# Mutating an antibody against a DUF493 protein

The target is a DUF493 domain-containing protein from Bacteroidia: MEQEKYNKLRYQLMESFSWPSLYMFKFIIPNSDEKVNAIKALFPSETQFSYKTSKDLKFIGITVKKTMESADAVIDIYIKAQSIEGVMML

The starting binder is an antibody Fv, with heavy and light variable domains: VH: EVQLVESGGGLVQPGGSLRLSCAASGFYIFQQYIHWVRQAPGKGLEWVAYINQFGFSTSYADSVKGRFTISADTSKNTAYLQMNSLRAEDTAVYYCARLGIPLLPELFDDNNYWGQGTLVTVSS VL: DIQMTQSPSSLSASVGDRVTITCRASQSISYELAWYQQKPGKAPKLLIYSVDDLESGVPSRFSGSRSGTDFTLTISSLQPEDFATYYCQQSYNLSLFTFGQGTKVEIK

Structure prediction before any mutation:
């Protein structure tokens, strides 16, 4: 399932974008500094992040806009993010 | 400028089929939740279905499950609602909408956008 | 499934009146409640999301509140452009969005 999902995603990314392209990552994670730092670690240290916390304070939404070189580069970020417990990738 | 434009509505007999289109402009539908919401004449709003292509995520209201199929073509930036086995109670104006993420829509500043609707009439 | 029971189904009011509309959820939905306005022949327009956050461009006379599973939309001083039908909507259940049945606000 994971391999088939990423293969289909790669196809859609290649159909939807001309690479390199500005890409928007959106993550929803449990509200914890550990998980926020885990997401930040997937990107270069100078990366700008936008944050918004759910009203019940249980979740954080993280937005990253970054020029990505290829569909594979985007997928590499998603594969790494998938290992973070409780992450939802959008 | 963000726009959603529905098309494909019309008159159809009970048991018939119809495919609605929702053409999006001003944004890419790939990462968005695109919804269909319908409104029978003189009645309230009824949510029908959503799709998000990124997560391969679809959901349907019980009233249409098994009869309606939501899909999207990201290369055309268009979502579709295939309606089969139509019944008189499916008569409605059908809106497509960008309503944000199910569960936690407040986490992102996604503007709420609606099309102007397309009328489907199911009658003999 | 989560049911949204909206009341009243209609009301009559005069310009300047304070109007309240309520919506009750059949179970806890946290803050996942929105209010929409719809005028005849038009698509719905989002007014309030997350119980009490005003959508951009919505006048401050609109406000929302929550007490447990009871949610309230308030219009502090009704204006001519506010005569419309109002819907609450929950987004807590990932498999099903649910609207209330609507409240028609009519001129007295």
């Amino acid at each position: 399932m994971e391999q088939e999902k990423y293969n289909k995603l790669r196809y859609q990314l290649m159909e939807s974008f001309s690479w390199p392209s500005l890409y928007m990552f959106k993550f929803i994670i449990p509200n914890s500094d550990e998980k926020v730092n885990a997401i930040k670690a997937l990107f270069p240290s100078e990366t700008q992040f936008s944050y918004k916390t759910s009203k019940d304070l249980k979740f954080i939404g993280i937005t990253v806009k970054k020029t990505m070189e290829s569909a594979d580069a985007v997928i590499d970020i998603y594969i790494k993010a998938q290992s973070i417990e409780g992450v939802m990738m959008l | 400028e963000v726009q959603l434009v529905e098309s494909g509505g019309g008159l159809v007999q009970p048991g018939g089929s119809l495919r609605l289109s929702c053409a999006a402009s001003g944004f890419y539908i790939f990462q968005q939740y695109i919804h269909w919401v319908r409104q029978a004449p003189g009645k309230g709003l009824e949510w029908v279905a959503y799709i998000n292509q990124f997560g391969f995520s679809t959901s349907y209201a019980d009233s249409v499950k098994g009869r309606f199929t939501i899909s999207a073509d990201t290369s055309k930036n268009t979502a579709y609602l295939q309606m089969n086995s139509l019944r008189a109670e499916d008569t409605a104006v059908y809106y497509c909408a960008r309503l944000g993420i199910p569960l936690l829509p407040e986490l992102f500043d996604d503007n709420n956008y609606w099309g102007q609707g397309t009328l489907v009439t199911v009658s003999s | 499934d989560i049911q949204m029971t909206q009341s009243p189904s209609s009301l009559s009011a005069s310009v300047g009146d304070r109007v309240t509309i309520t919506c009750r959820a059949s179970q806890s939905i946290s803050y996942e409640l929105a209010w929409y306005q719809q005028k005849p022949g038009k698509a719905p327009k989002l007014l309030i999301y997350s119980v009490d956050d005003l959508e951009s461009g919505v006048p401050s006379r609109f406000s929302g509140s929550r007490s447990g599973t009871d949610f309230t939309l308030t219009i502090s001083s009704l204006q001519p452009e506010d005569f419309a039908t109002y819907y609450c909507q929950q987004s807590y259940n990932l498999s099903l969005f649910t609207f209330g049945q609507g409240t028609k606000v009519e001129i007295k």

The site includes a helical patch around target L9 and L13, strands carrying K26, I28 and K52, and loop residues K55 and L90. Heavy CDR-H1 and CDR-H2 meet the helical patch, CDR-H3 lies across the strands, and the light chain reaches K55.

Binder residues are marked heavy or light, and numbering runs sequentially along each chain. All structures and binding effects here are computed, not measured.

## 1. Light Y31L

Could light Y31L give the binder a tighter hold? No, the predicted hold is looser. This CDR-L1 position touches target K55 and D56 with either side chain. Elsewhere, some packing is gained while heavy L107 loses target T53 and S54, so the contacts offer no clear explanation.

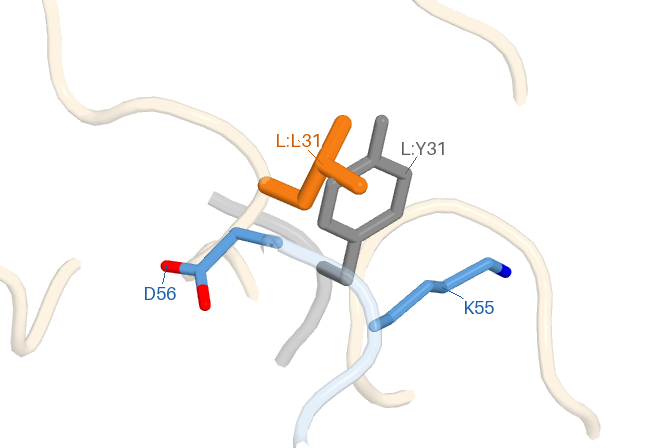
Light Y31L beside target K55 and D56, with the old side chain gray, the new one orange and target residues blue. Each close-up shows one of several predicted models, with close polar atoms joined by dashes; some don't hold up in repeat predictions, and the text doesn't count them.

## 2. Heavy Q32Y

Does heavy Q32Y push affinity up or down? Up, in the prediction. The CDR-H1 glutamine only grazes target K26, whereas tyrosine rests against M24. Nearby, heavy F30 gains target S16 and F17, and heavy Q31 adds a backbone hydrogen bond to K26. The ring may help settle the loop. This variant becomes the running best.

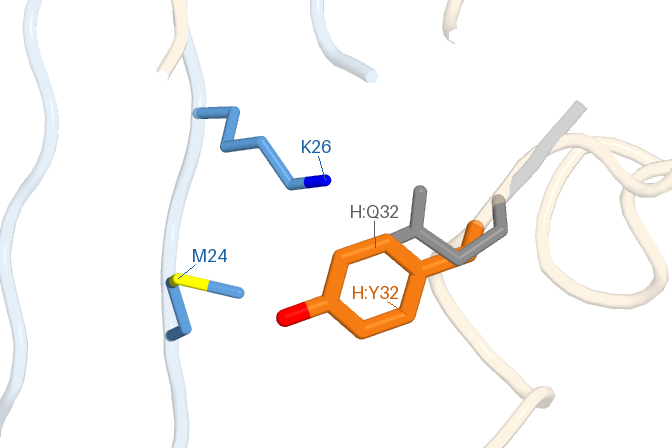
Heavy Q32Y with target M24 and K26.

## 3. Heavy L107F

Is heavy L107F an improvement over the running best? No, it is a large predicted step backward. This CDR-H3 leucine nestles against target I28, K52, T53, S54 and G61. Phenylalanine loses T53 and S54, and heavy D109 loses its salt bridge to K52. The rigid ring probably fits this spot poorly.

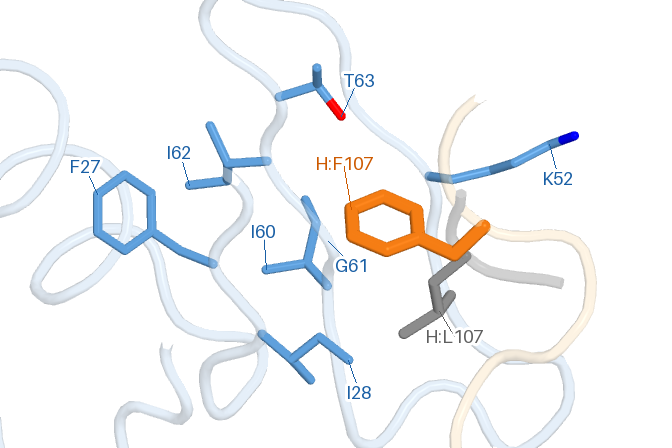
Heavy L107F amid target I28, K52, G61 and nearby residues.

## 4. Heavy E106I

Say we introduce heavy E106I: gain, loss or no real change? A predicted loss. The CDR-H3 glutamate merely brushes target K52, and isoleucine makes only glancing contact with K52, S54 and K55. Beside these lysines, a negative charge may help even without a salt bridge.

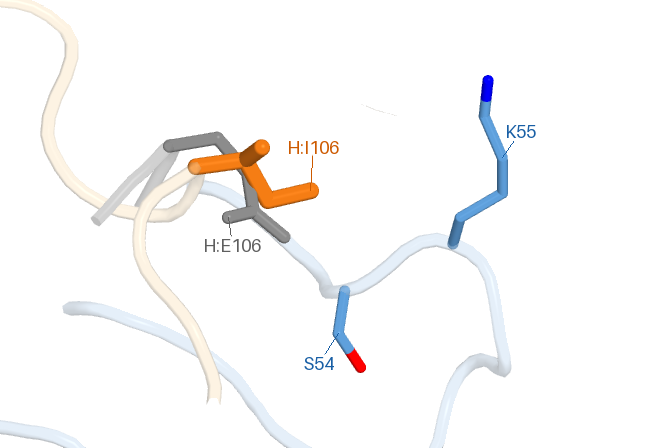
Heavy E106I near target S54 and K55.

## 5. Light Y31G

How does binding shift, if at all, with light Y31G? Predicted binding shifts sharply downward. Tyrosine lies against target K55 and D56, but the glycine variant cannot be placed on the target reliably. Glycine's extra backbone freedom may unsettle CDR-L1, though no contacts are available to check that.

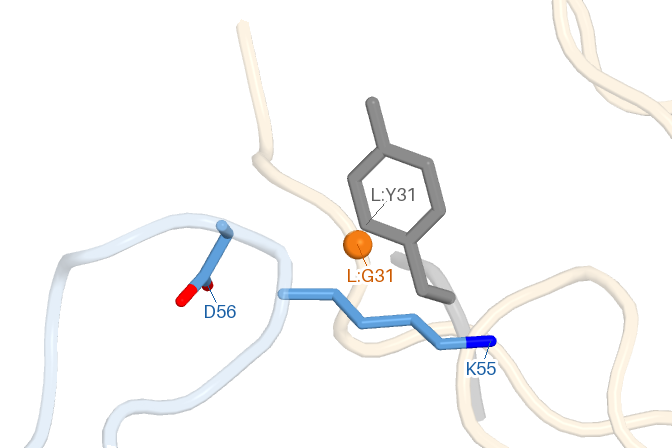
Light Y31G with target K55 and D56.

## 6. Heavy F30D

Could heavy F30D tighten the hold? No, the modelled hold is far looser. The CDR-H1 phenylalanine covers target Q12, L13, S16 and F17, and with aspartate no trustworthy binding arrangement emerges. Burying a charge against this partly greasy patch would likely be costly.

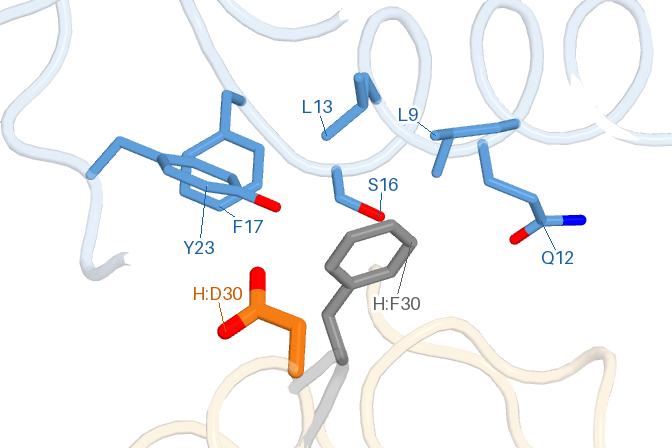
Heavy F30D, laid onto the earlier design's pose, with target L9, Q12, L13, S16, F17 and Y23.

## 7. Light D52Y

Which way does light D52Y move affinity? Far down, by prediction. The CDR-L2 aspartate forms a salt bridge with target K55, and the tyrosine variant's placement is uncertain. Trading that charge pair for a bulky neutral ring is a plausible cause.

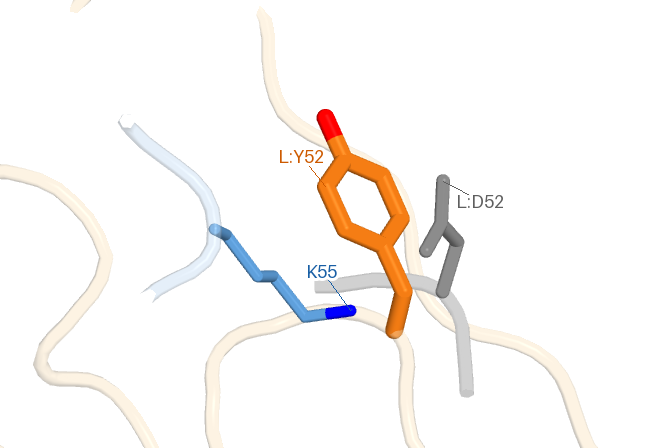
Light D52Y beside target K55.

## 8. Heavy Y32S

Does heavy Y32S improve on the running best? No, it is predicted to be a step backward. Serine gives up tyrosine's packing on target M24 and makes no lasting contact of its own. Heavy Q31 also loses its backbone hydrogen bond to target K26, and heavy L103 leaves M88. Serine may be too small to support this part of CDR-H1.

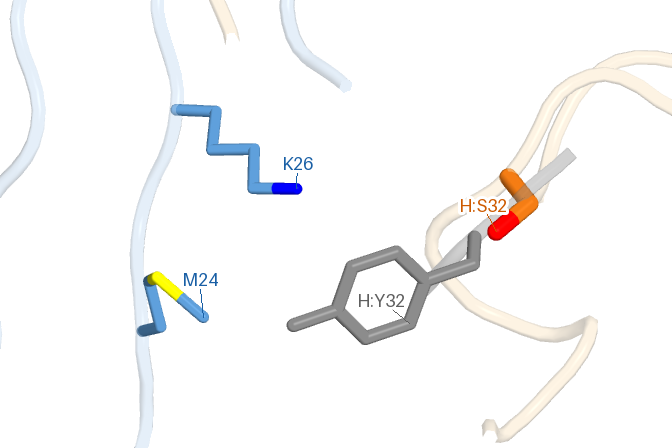
Heavy Y32S with target M24 and K26.

## 9. Heavy G100E

Suppose we make heavy G100E: does binding gain, lose or stay put? It is computed to lose. The CDR-H3 glycine has no steady target contact, while glutamate forms a salt bridge with K26. However, heavy Q31 loses its backbone hydrogen bond to that lysine, and heavy F30 leaves target S16 and F17. The new pair may not repay the disturbance to CDR-H1.

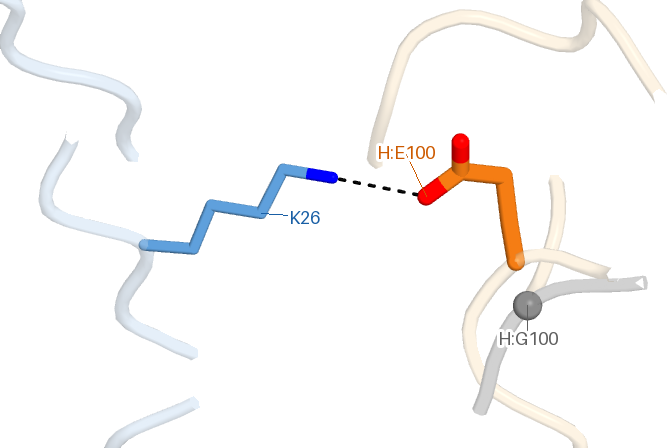
Heavy G100E beside target K26.

## 10. Heavy D109W

What shift, if any, comes with heavy D109W? A downward shift in predicted binding. The CDR-H3 aspartate pairs with target K52, whereas tryptophan finds no consistent partner. Neighboring loop residues gain contacts, but heavy Y32 leaves target M24 and heavy T74 loses its hydrogen bond to S16. The missing salt bridge probably contributes.

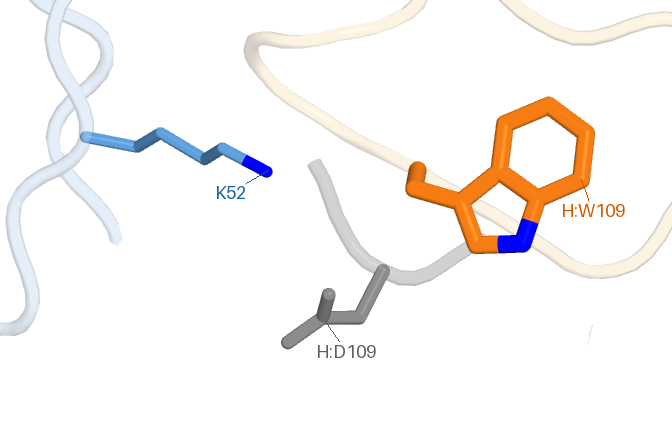
Heavy D109W near target K52.

## 11. Heavy F108I

Could heavy F108I strengthen the grip? No, the expected grip is weaker. The CDR-H3 phenylalanine spans target K26, I28, G61 and L90, while isoleucine keeps only L90. Both are hydrophobic, so the ring's breadth and reach seem to be what this surface needs.

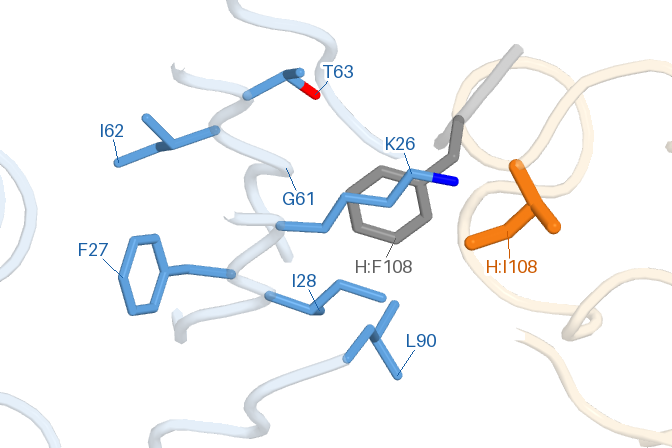
Heavy F108I with target K26, I28, G61, L90 and nearby residues.

## 12. Heavy Y32E

Does heavy Y32E raise or lower affinity? Neither, it seems, in the model. Glutamate gives up packing on target M24 and just skims K26. Heavy Q31 trades its backbone hydrogen bond with K26 for a bond to the backbone of target L90. Attraction to the lysine may offset the lost packing, which serine could not do. The running best keeps tyrosine.

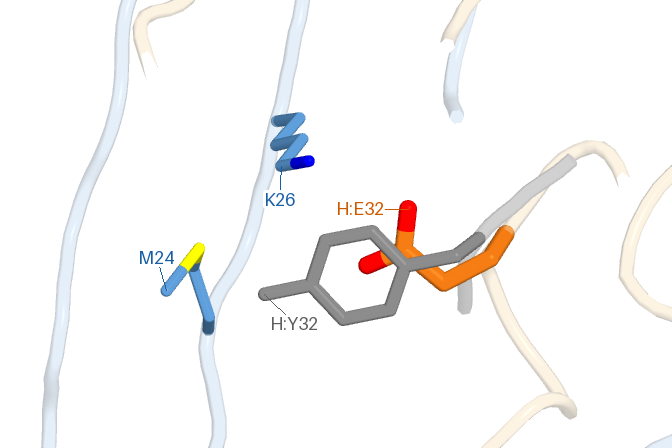
Heavy Y32E with target M24 and K26.

## 13. Heavy F30L

Does heavy F30L beat the running best? Yes, it is a predicted improvement. Leucine keeps target Q12 and L13 and exchanges S16 and F17 for L9. In the framework, heavy T74 moves its hydrogen bond from target S16 to E15, which heavy S75 now touches too. Although heavy Y32 leaves target M24, the smaller hydrophobic side chain may seat the binder better against the helix. This mutation is carried forward.

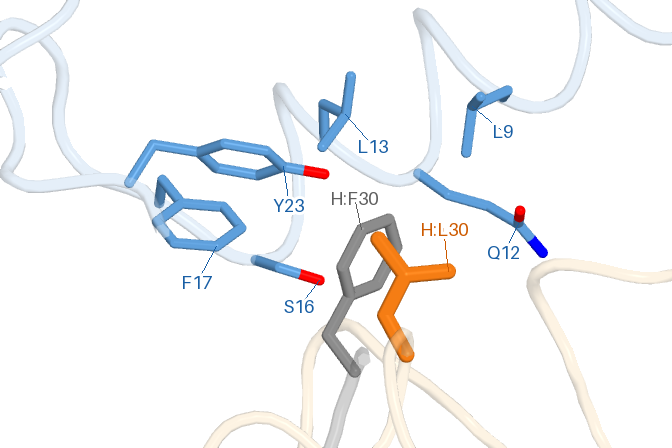
Heavy F30L with target L9, Q12, L13, S16, F17 and Y23.

## 14. Heavy N52F

Say we add heavy N52F: gain, loss or no real change? A predicted gain. The CDR-H2 asparagine has no persistent target contact, but phenylalanine packs against L90. It likely extends the hydrophobic cover that heavy F54, I101 and F108 give that leucine. This variant is the new running best.

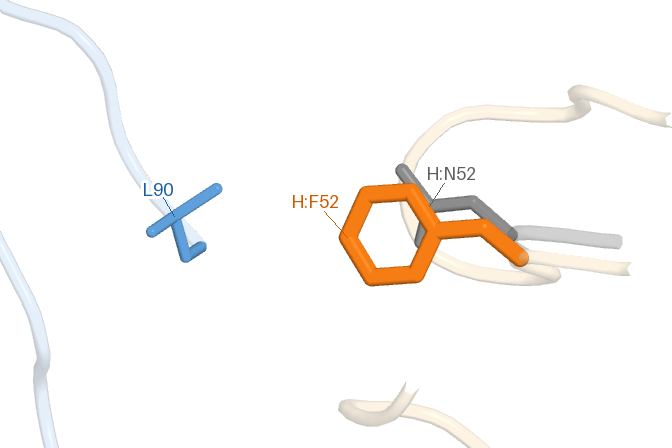
Heavy N52F beside target L90.

## 15. Light Y31A

Does binding shift with light Y31A? The prediction stays about level. Tyrosine now touches only target K55, and alanine makes no steady contact, so the ring appears dispensable here. The earlier leucine and glycine setbacks may reflect shape and flexibility, though they arose in different backgrounds. The running best keeps tyrosine.

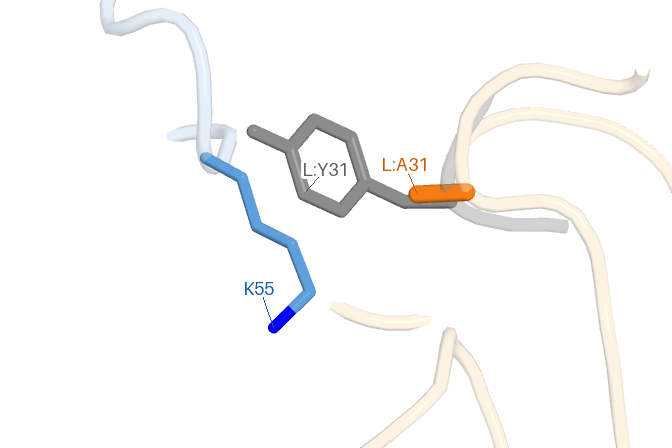
Light Y31A near target K55.

## The resulting design

The overall best carries heavy F30L, Q32Y and N52F. It is predicted to bind far better than the start, with a confidently modelled interface.

Its sequence is: VH: EVQLVESGGGLVQPGGSLRLSCAASGFYILQYYIHWVRQAPGKGLEWVAYIFQFGFSTSYADSVKGRFTISADTSKNTAYLQMNSLRAEDTAVYYCARLGIPLLPELFDDNNYWGQGTLVTVSS VL: DIQMTQSPSSLSASVGDRVTITCRASQSISYELAWYQQKPGKAPKLLIYSVDDLESGVPSRFSGSRSGTDFTLTISSLQPEDFATYYCQQSYNLSLFTFGQGTKVEIK

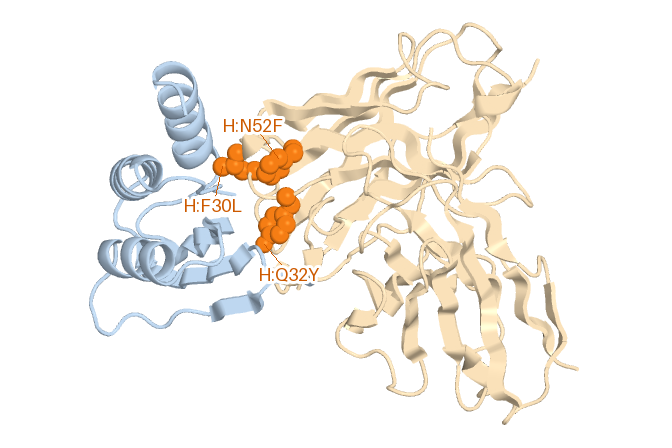
The whole final complex, with the target pale blue, the binder pale orange and side chains that differ from the start as orange spheres.

## What this target wants

The predictions favor hydrophobic side chains matched in shape to each patch. Heavy 30 does best as leucine against target L9 and L13. Heavy 107 prefers leucine to phenylalanine beside target I28 and G61, while heavy 108 prefers phenylalanine to isoleucine. Phenylalanine at heavy 52 adds packing on target L90. Heavy 32 accepts tyrosine or glutamate.

They also favor keeping acids near the target's lysines: heavy D109 with K52, light D52 with K55, and heavy E106 close to both. Heavy D110 and light D53 pair with target K26 and K55, but remain untested.

The modelled results argue against replacing the tested acids with hydrophobic residues, and against aspartate at heavy 30, serine at heavy 32, and glycine or leucine at light 31. Glutamate at heavy 100 is also disfavored despite its new salt bridge, so an added contact needs weighing against what shifts around it.